# Nanobody design against dinitrogenase iron-molybdenum cofactor

The target is the bacterial protein designated dinitrogenase iron-molybdenum cofactor.

Target sequence: MKVAFAIEAGDGLNAQVCPNFGRAPRFLIVDSKDNSTEVLENKAAQEAHGAGTGAAAMISKHGVQAIVAGRFGPKAFDALSAAEIAMYEAPADQTVKTVLVQIQAGTLKKL

Starting nanobody, numbered sequentially along its chain: EVQLVESGGGLVQAGGSLRLSCVASGINANLEFMAWYRQPPGNERDWVATISGGKRIYADSVKGRFTVSRDNAKNTLYLQMNSLEPEDTATYYCWDFDNPIWGQGTLVTVSS

Co-folded model of the target and the binder:
Amino acid sequence: MKVAFAIEAGDGLNAQVCPNFGRAPRFLIVDSKDNSTEVLENKAAQEAHGAGTGAAAMISKHGVQAIVAGRFGPKAFDALSAAEIAMYEAPADQTVKTVLVQIQAGTLKKL
Amino acid sequence: EVQLVESGGGLVQAGGSLRLSCVASGINANLEFMAWYRQPPGNERDWVATISGGKRIYADSVKGRFTVSRDNAKNTLYLQMNSLEPEDTATYYCWDFDNPIWGQGTLVTVSS
């Protein structure tokens, strides 16, 4: 399963979760099978309008089944739902590796 | 650089027990955030168990049968496997979340 994380600055599994999905500077895509990672620059983050829907479209192209962020705006929520991408909220001060453990444990809130 | 070496695999009859070891070595090696994964023959790697601080969590398929533990003095992570089933046949790998690296794996074969 591929899970994308909206992230702030930082490297790999130590990166911090970004509070806002659509305005995150980057996404970290983690393949849960081998813990491999791919960084995706969020070109939509600087758009005046539609950052959330632009980010959702970009994530959809990378075969992602789930996305983690601090929160999702309503347009992003609608776009991700339409793409059948599961959404998880995590506190922004948590790292990717900590959230991965919560996903393994089934304790992370799914929207 | 951290290195992980798994051992303790082998052939065991269904219902039997086996203990796997994962020795961590290298500068800054520690066992605070570790996991076991397994790869059944011809299949993808699956999560088995994670140990993080004092918390231990397990995949549903192994809960109650497997126990993850560590011995920090020996830099060794353990997986105690009880009540083994043929479906537990796999190459078992340890994983270090703090130093993202895989070991080479150790093969466990459970015969019926």

All structures here are computer models of target and binder together, and every binding outcome is predicted from them rather than measured.

## Step 1: Trp95Ile

What does Trp95Ile, in the binder's CDR3, do to complex formation?

Prediction: Complex formation is strongly disfavoured. Trp95 packs against Asn35, on a strand of the target, but with isoleucine the model finds no reliable binding arrangement. Isoleucine is hydrophobic too, yet it may lack the reach and flat face of the indole ring. The starting design stays.

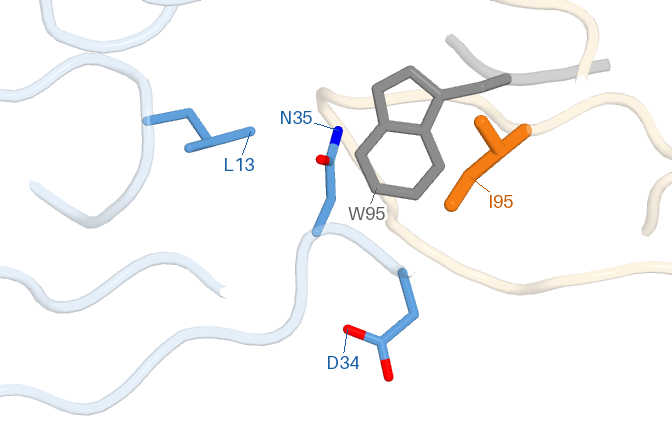
Trp95Ile beside target Leu13, Asp34 and Asn35, with the old side chain in gray, the new one in orange and the target's residues in blue. Only one of the repeated predictions is pictured each time, with dashes for its possible hydrogen bonds; the description keeps to bonds found in a majority of the models.

## Step 2: Asp98Phe

Does the Asp98Phe variant, also altered in CDR3, gain or lose affinity?

Prediction: It loses a great deal. Asp98 forms a salt bridge with Lys97 on a target helix, and the variant cannot be placed on the target with confidence. Phenylalanine has no charge to offer the lysine, which is a likely cause. Asp98 is retained.

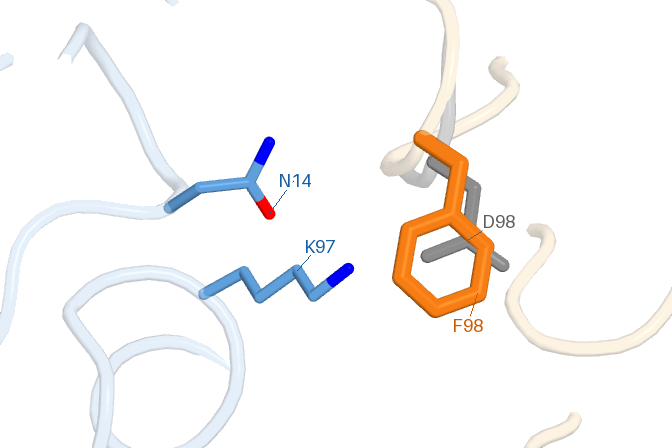
Asp98Phe, laid onto the earlier design's pose, near target Asn14 and Lys97.

## Step 3: Trp95Ser

What happens to affinity when Trp95Ser is introduced into the binder?

Prediction: Affinity falls steeply. The tryptophan's packing against target Asn35 again gives way to an uncertain complex. Serine could in principle hydrogen-bond to an asparagine, but a small polar group seems a poor substitute for a broad ring. Trp95 stays.

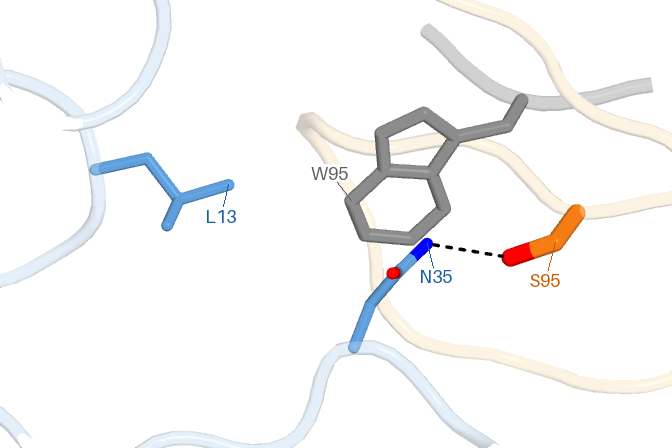
Trp95Ser with target Leu13 and Asn35.

## Step 4: Glu32Asp

Does Glu32Asp, in CDR1, raise, lower or preserve binding?

Prediction: It roughly preserves it. The replacement keeps the negative charge on a shorter side chain, and neither residue has a lasting contact with the target. Binder Ile57 picks up packing against target Val101, without a clear benefit. The replacement is not kept.

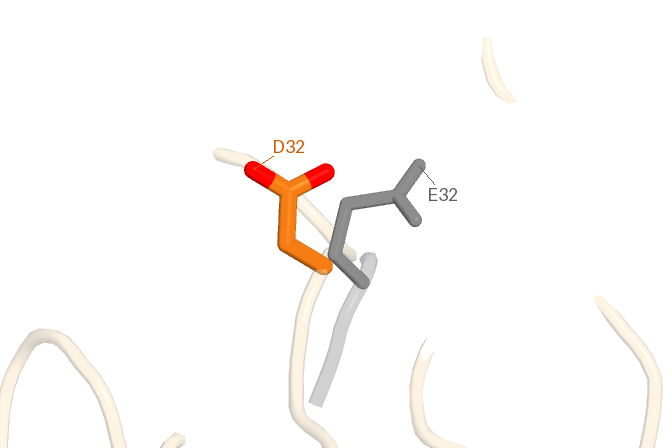
Glu32Asp, with no target residue close enough to be drawn.

## Step 5: Gly54Asp

Would Gly54Asp, in CDR2, tighten or loosen the grip on the target?

Prediction: Neither, likely. Glycine makes no consistent contact here, and neither does aspartate. The added charge appears to be tolerated but finds no partner, so the starting design remains the best design so far.

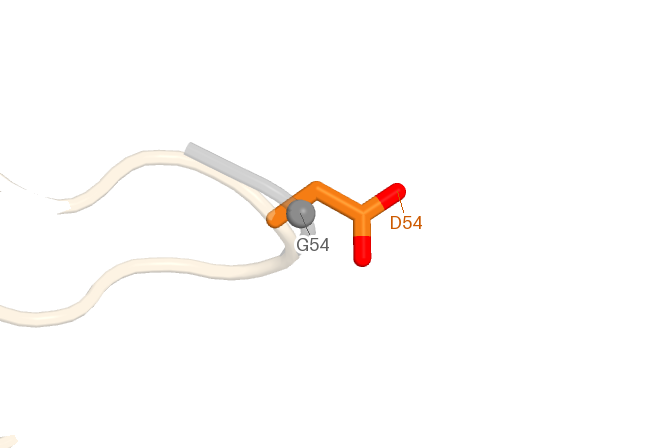
Gly54Asp, with no target residue near enough to show.

## Step 6: Asp98Gly

How does Asp98Gly affect complex formation?

Prediction: Complex formation is heavily disfavoured. The carboxylate that pairs with target Lys97 is gone, and no dependable model of the complex emerges. Since glycine adds no bulk, crowding cannot account for both this result and that of phenylalanine; the missing salt bridge fits both. Asp98 stays.

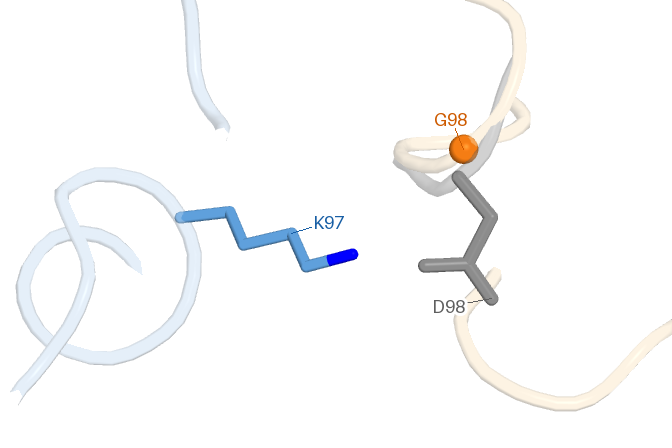
Asp98Gly, superimposed on the earlier design's pose, with target Lys97.

## Step 7: Trp95Leu

Does the Trp95Leu variant gain or lose affinity?

Prediction: It loses much of it. Where tryptophan rests against target Asn35, leucine leaves the binder without a well-defined position. Two aliphatic residues and a small polar one now give the same result, suggesting that the size or shape of the ring matters more than hydrophobicity alone. The replacement is dropped.

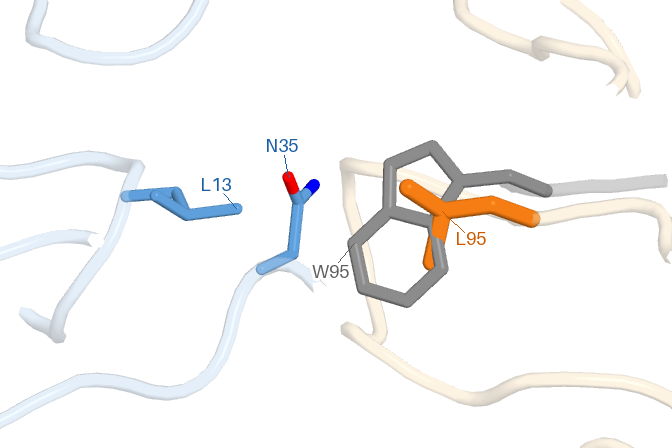
Trp95Leu alongside target Leu13 and Asn35.

## Step 8: Asp98Tyr

What happens to affinity when the binder carries Asp98Tyr?

Prediction: Affinity falls sharply. Tyrosine's hydroxyl can hydrogen-bond, but it cannot reproduce the salt bridge to target Lys97, and the model again settles on no trustworthy arrangement. All three replacements at this position remove the negative charge, the simplest explanation for their shared outcome. The starting design stands.

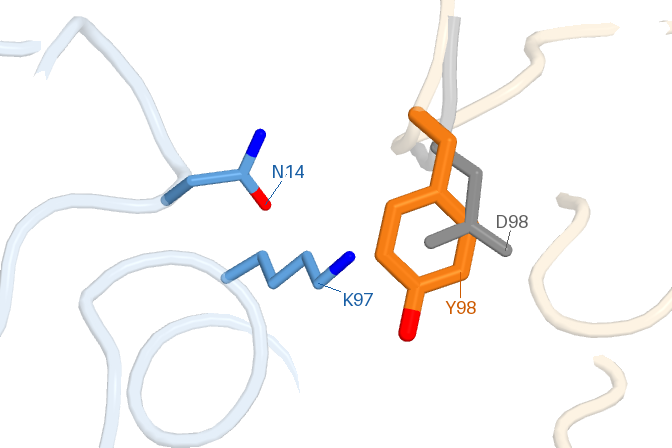
Asp98Tyr, placed on the earlier design's pose, near target Asn14 and Lys97.

## Step 9: Phe33Pro

Does Phe33Pro, in CDR1, raise, lower or preserve binding?

Prediction: It raises it. Phe33 lies against Lys97, Thr98 and Val101 of the target helix, whereas proline touches only Val101. Elsewhere, binder Phe97 gains packing on target Leu100, and binder Ile57 loses its contact with target Gln104.

These contacts do not readily explain the improvement. Proline restricts the backbone and might steady the loop, but that is conjecture. This variant becomes the best design so far.

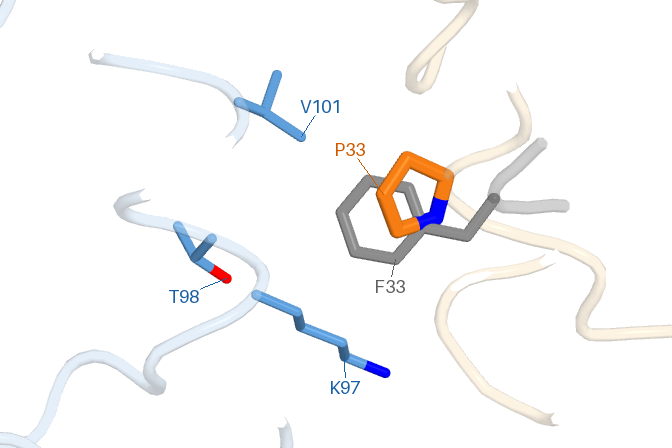
Phe33Pro with target Lys97, Thr98 and Val101.

## Step 10: Pro33Phe/Gly54Ser/Ile57Tyr

Would Pro33Phe/Gly54Ser/Ile57Tyr, spanning CDR1 and CDR2, tighten or loosen the grip?

Prediction: Tighten it. The restored Phe33 covers target Lys97 and Thr98 as well as Val101. Ser54, like glycine, makes no persistent contact. Tyr57 packs against both Val101 and Ala105 of the target, where isoleucine reaches only Ala105.

The neighbours adjust too. Binder Trp47 gains target Ala105, and binder Phe97 exchanges target Leu100 for Leu13 and Val101, while binder Thr50 loses its hydrogen bond to target Gln104. Broader aromatic coverage of the helix's nonpolar face is a plausible reason for the gain, but this step cannot assign credit to any one replacement. All three are carried forward.

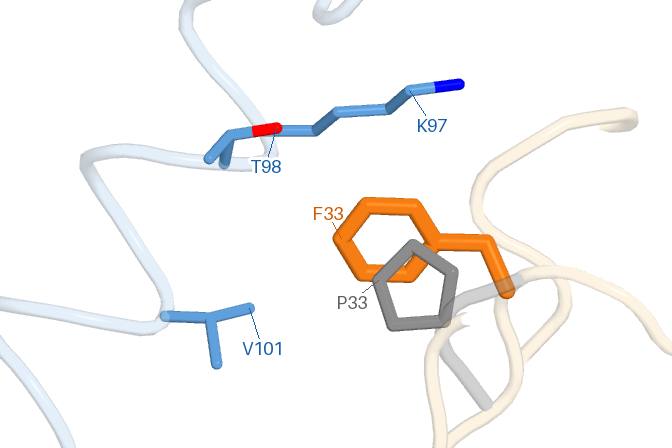
Pro33Phe, one of the three replacements, with target Lys97, Thr98 and Val101.

## Step 11: Phe97Tyr

What does Phe97Tyr, in CDR3, do to complex formation?

Prediction: Complex formation is essentially unaffected. Binder Phe97 packs against target Leu13, Lys97 and Val101. Tyrosine keeps the latter two, and binder Trp95 takes up contact with Leu13. Either ring seems to serve, with no evident benefit from the hydroxyl, so phenylalanine stays.

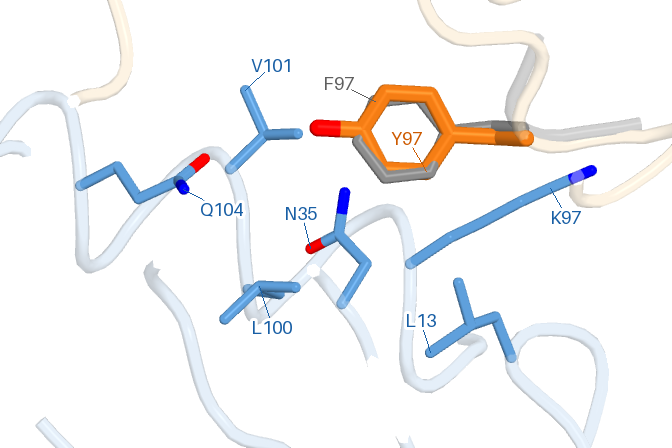
Phe97Tyr among target Leu13, Asn35, Lys97, Leu100, Val101 and Gln104.

## Step 12: Arg56Lys

Does the Arg56Lys variant, altered in CDR2, gain or lose affinity?

Prediction: Neither; affinity is about the same. Both side chains are long and positively charged, and neither engages the target in a sustained way. The best design so far keeps Arg56.

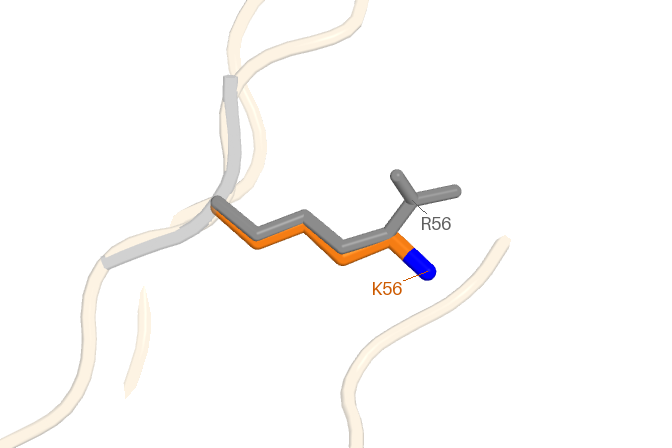
Arg56Lys, with no target residue within drawing distance.

## Step 13: Phe33Leu

What happens to affinity when Phe33Leu is introduced?

Prediction: Affinity falls. Leucine holds on to target Lys97 and Val101 but misses Thr98. Binder Trp47 also loses target Ala105, and binder Phe97 loses target Leu13.

The thinner packing may contribute, but smaller is not always worse here: proline touches even less and improves on phenylalanine in step 9, where position 57 is still isoleucine. The preference may depend on backbone shape or on the neighbours. Phe33 is retained.

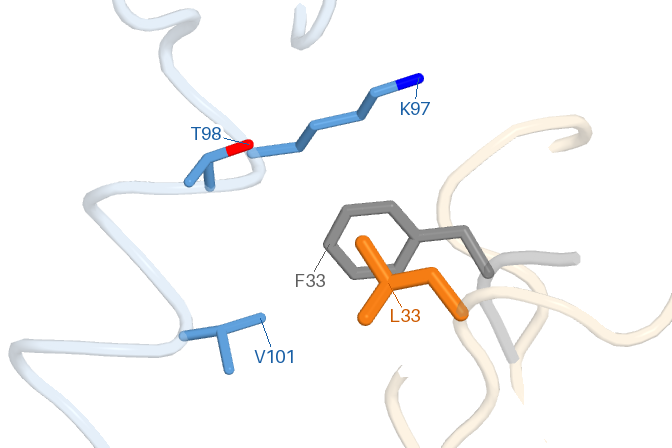
Phe33Leu against target Lys97, Thr98 and Val101.

## Step 14: Ser52Glu

Does Ser52Glu, in CDR2, raise, lower or preserve binding?

Prediction: It largely preserves it. Serine has no regular contact with the target, while the longer glutamate reaches target Thr98 and forms a hydrogen bond. Such a bond may only repay the cost of shedding water and fixing a flexible side chain in place. The replacement is not adopted.

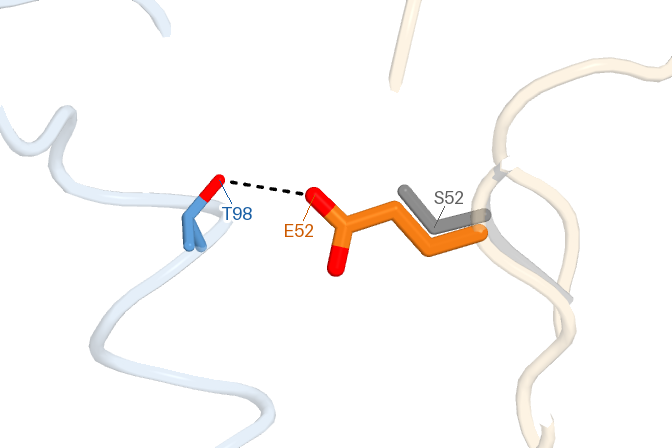
Ser52Glu with target Thr98.

## Step 15: Tyr57Asn

Would Tyr57Asn tighten or loosen the grip on the target?

Prediction: Loosen it. Asparagine touches the same target residues as tyrosine, Val101 and Ala105, so the identity of the partners does not explain the loss. Both have nonpolar side chains, and a small polar amide probably covers them less well than an aromatic ring. Tyr57 stays.

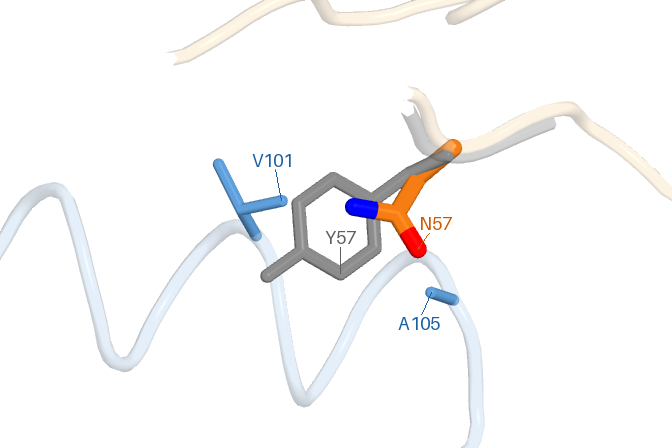
Tyr57Asn beside target Val101 and Ala105.

## Step 16: Pro100Glu

How does Pro100Glu, in CDR3, affect complex formation?

Prediction: Complex formation is favoured. Proline makes no stable contact, whereas glutamate packs against Gly12 and Leu13 in a target loop and hydrogen-bonds to the Leu13 backbone. Binder Trp95 now also packs on Leu13, and the backbone of binder Asp98 forms a hydrogen bond with target Asn14.

Glutamate offers reach and hydrogen bonding, and removing proline may also let CDR3 settle against this loop. No new salt bridge appears, so the charge itself may not be the cause. The replacement is kept.

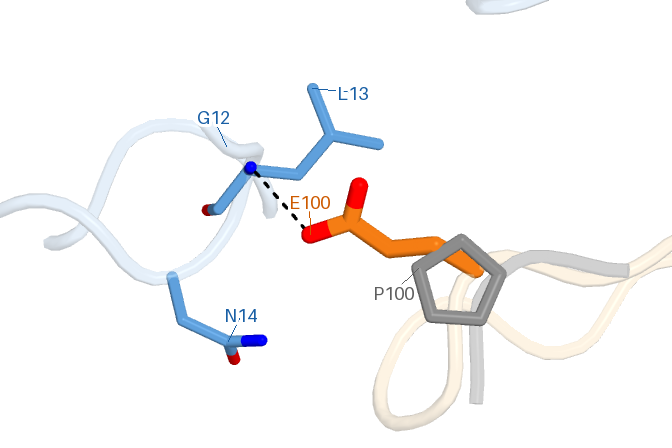
Pro100Glu with target Gly12, Leu13 and Asn14.

## The resulting design

The best design overall differs from the start by Gly54Ser/Ile57Tyr/Pro100Glu. It is predicted to bind far better than the starting nanobody, and its interface is modelled with confidence.

Final sequence: EVQLVESGGGLVQAGGSLRLSCVASGINANLEFMAWYRQPPGNERDWVATISGSKRYYADSVKGRFTVSRDNAKNTLYLQMNSLEPEDTATYYCWDFDNEIWGQGTLVTVSS

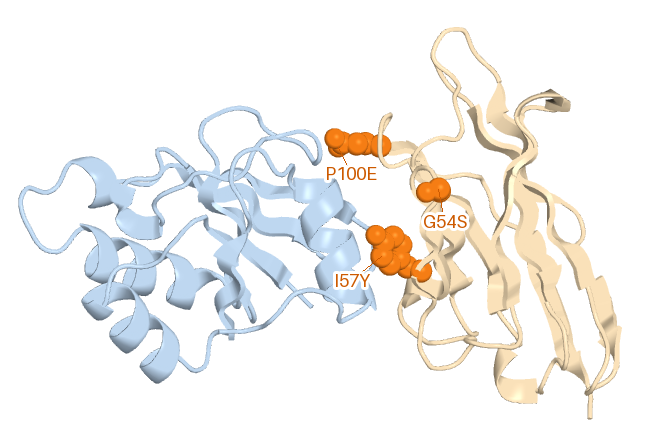
The whole final complex, with the target in pale blue, the binder in pale orange and the side chains that differ from the start as orange spheres.

## What this target wants from a binder

The predictions favour keeping two CDR3 residues above all: the large ring of Trp95 against target Asn35 and Leu13, and the negative charge of Asp98 opposite target Lys97. Glutamate at binder position 100 extends the interface to the target loop around Leu13.

Along the target helix, they favour aromatic packing around Val101 and Ala105, supplied by binder Phe33, Tyr57 and either phenylalanine or tyrosine at 97. Position 33 is less clear-cut, since proline also does well in an earlier design.

Several binder residues contribute in the model but are never varied. Tyr37 hydrogen-bonds to target Asn35 and Gln104, Glu44 pairs with target Lys33, and Trp102 lies against target Asp34 and Asn35. Trp47 and Thr50 add packing on the helix.

The predictions argue against small or aliphatic residues at binder position 95, uncharged ones at 98, leucine at 33 and asparagine at 57. The single replacements tried at 32, 52, 54 and 56 make little predicted difference, even when one adds a hydrogen bond.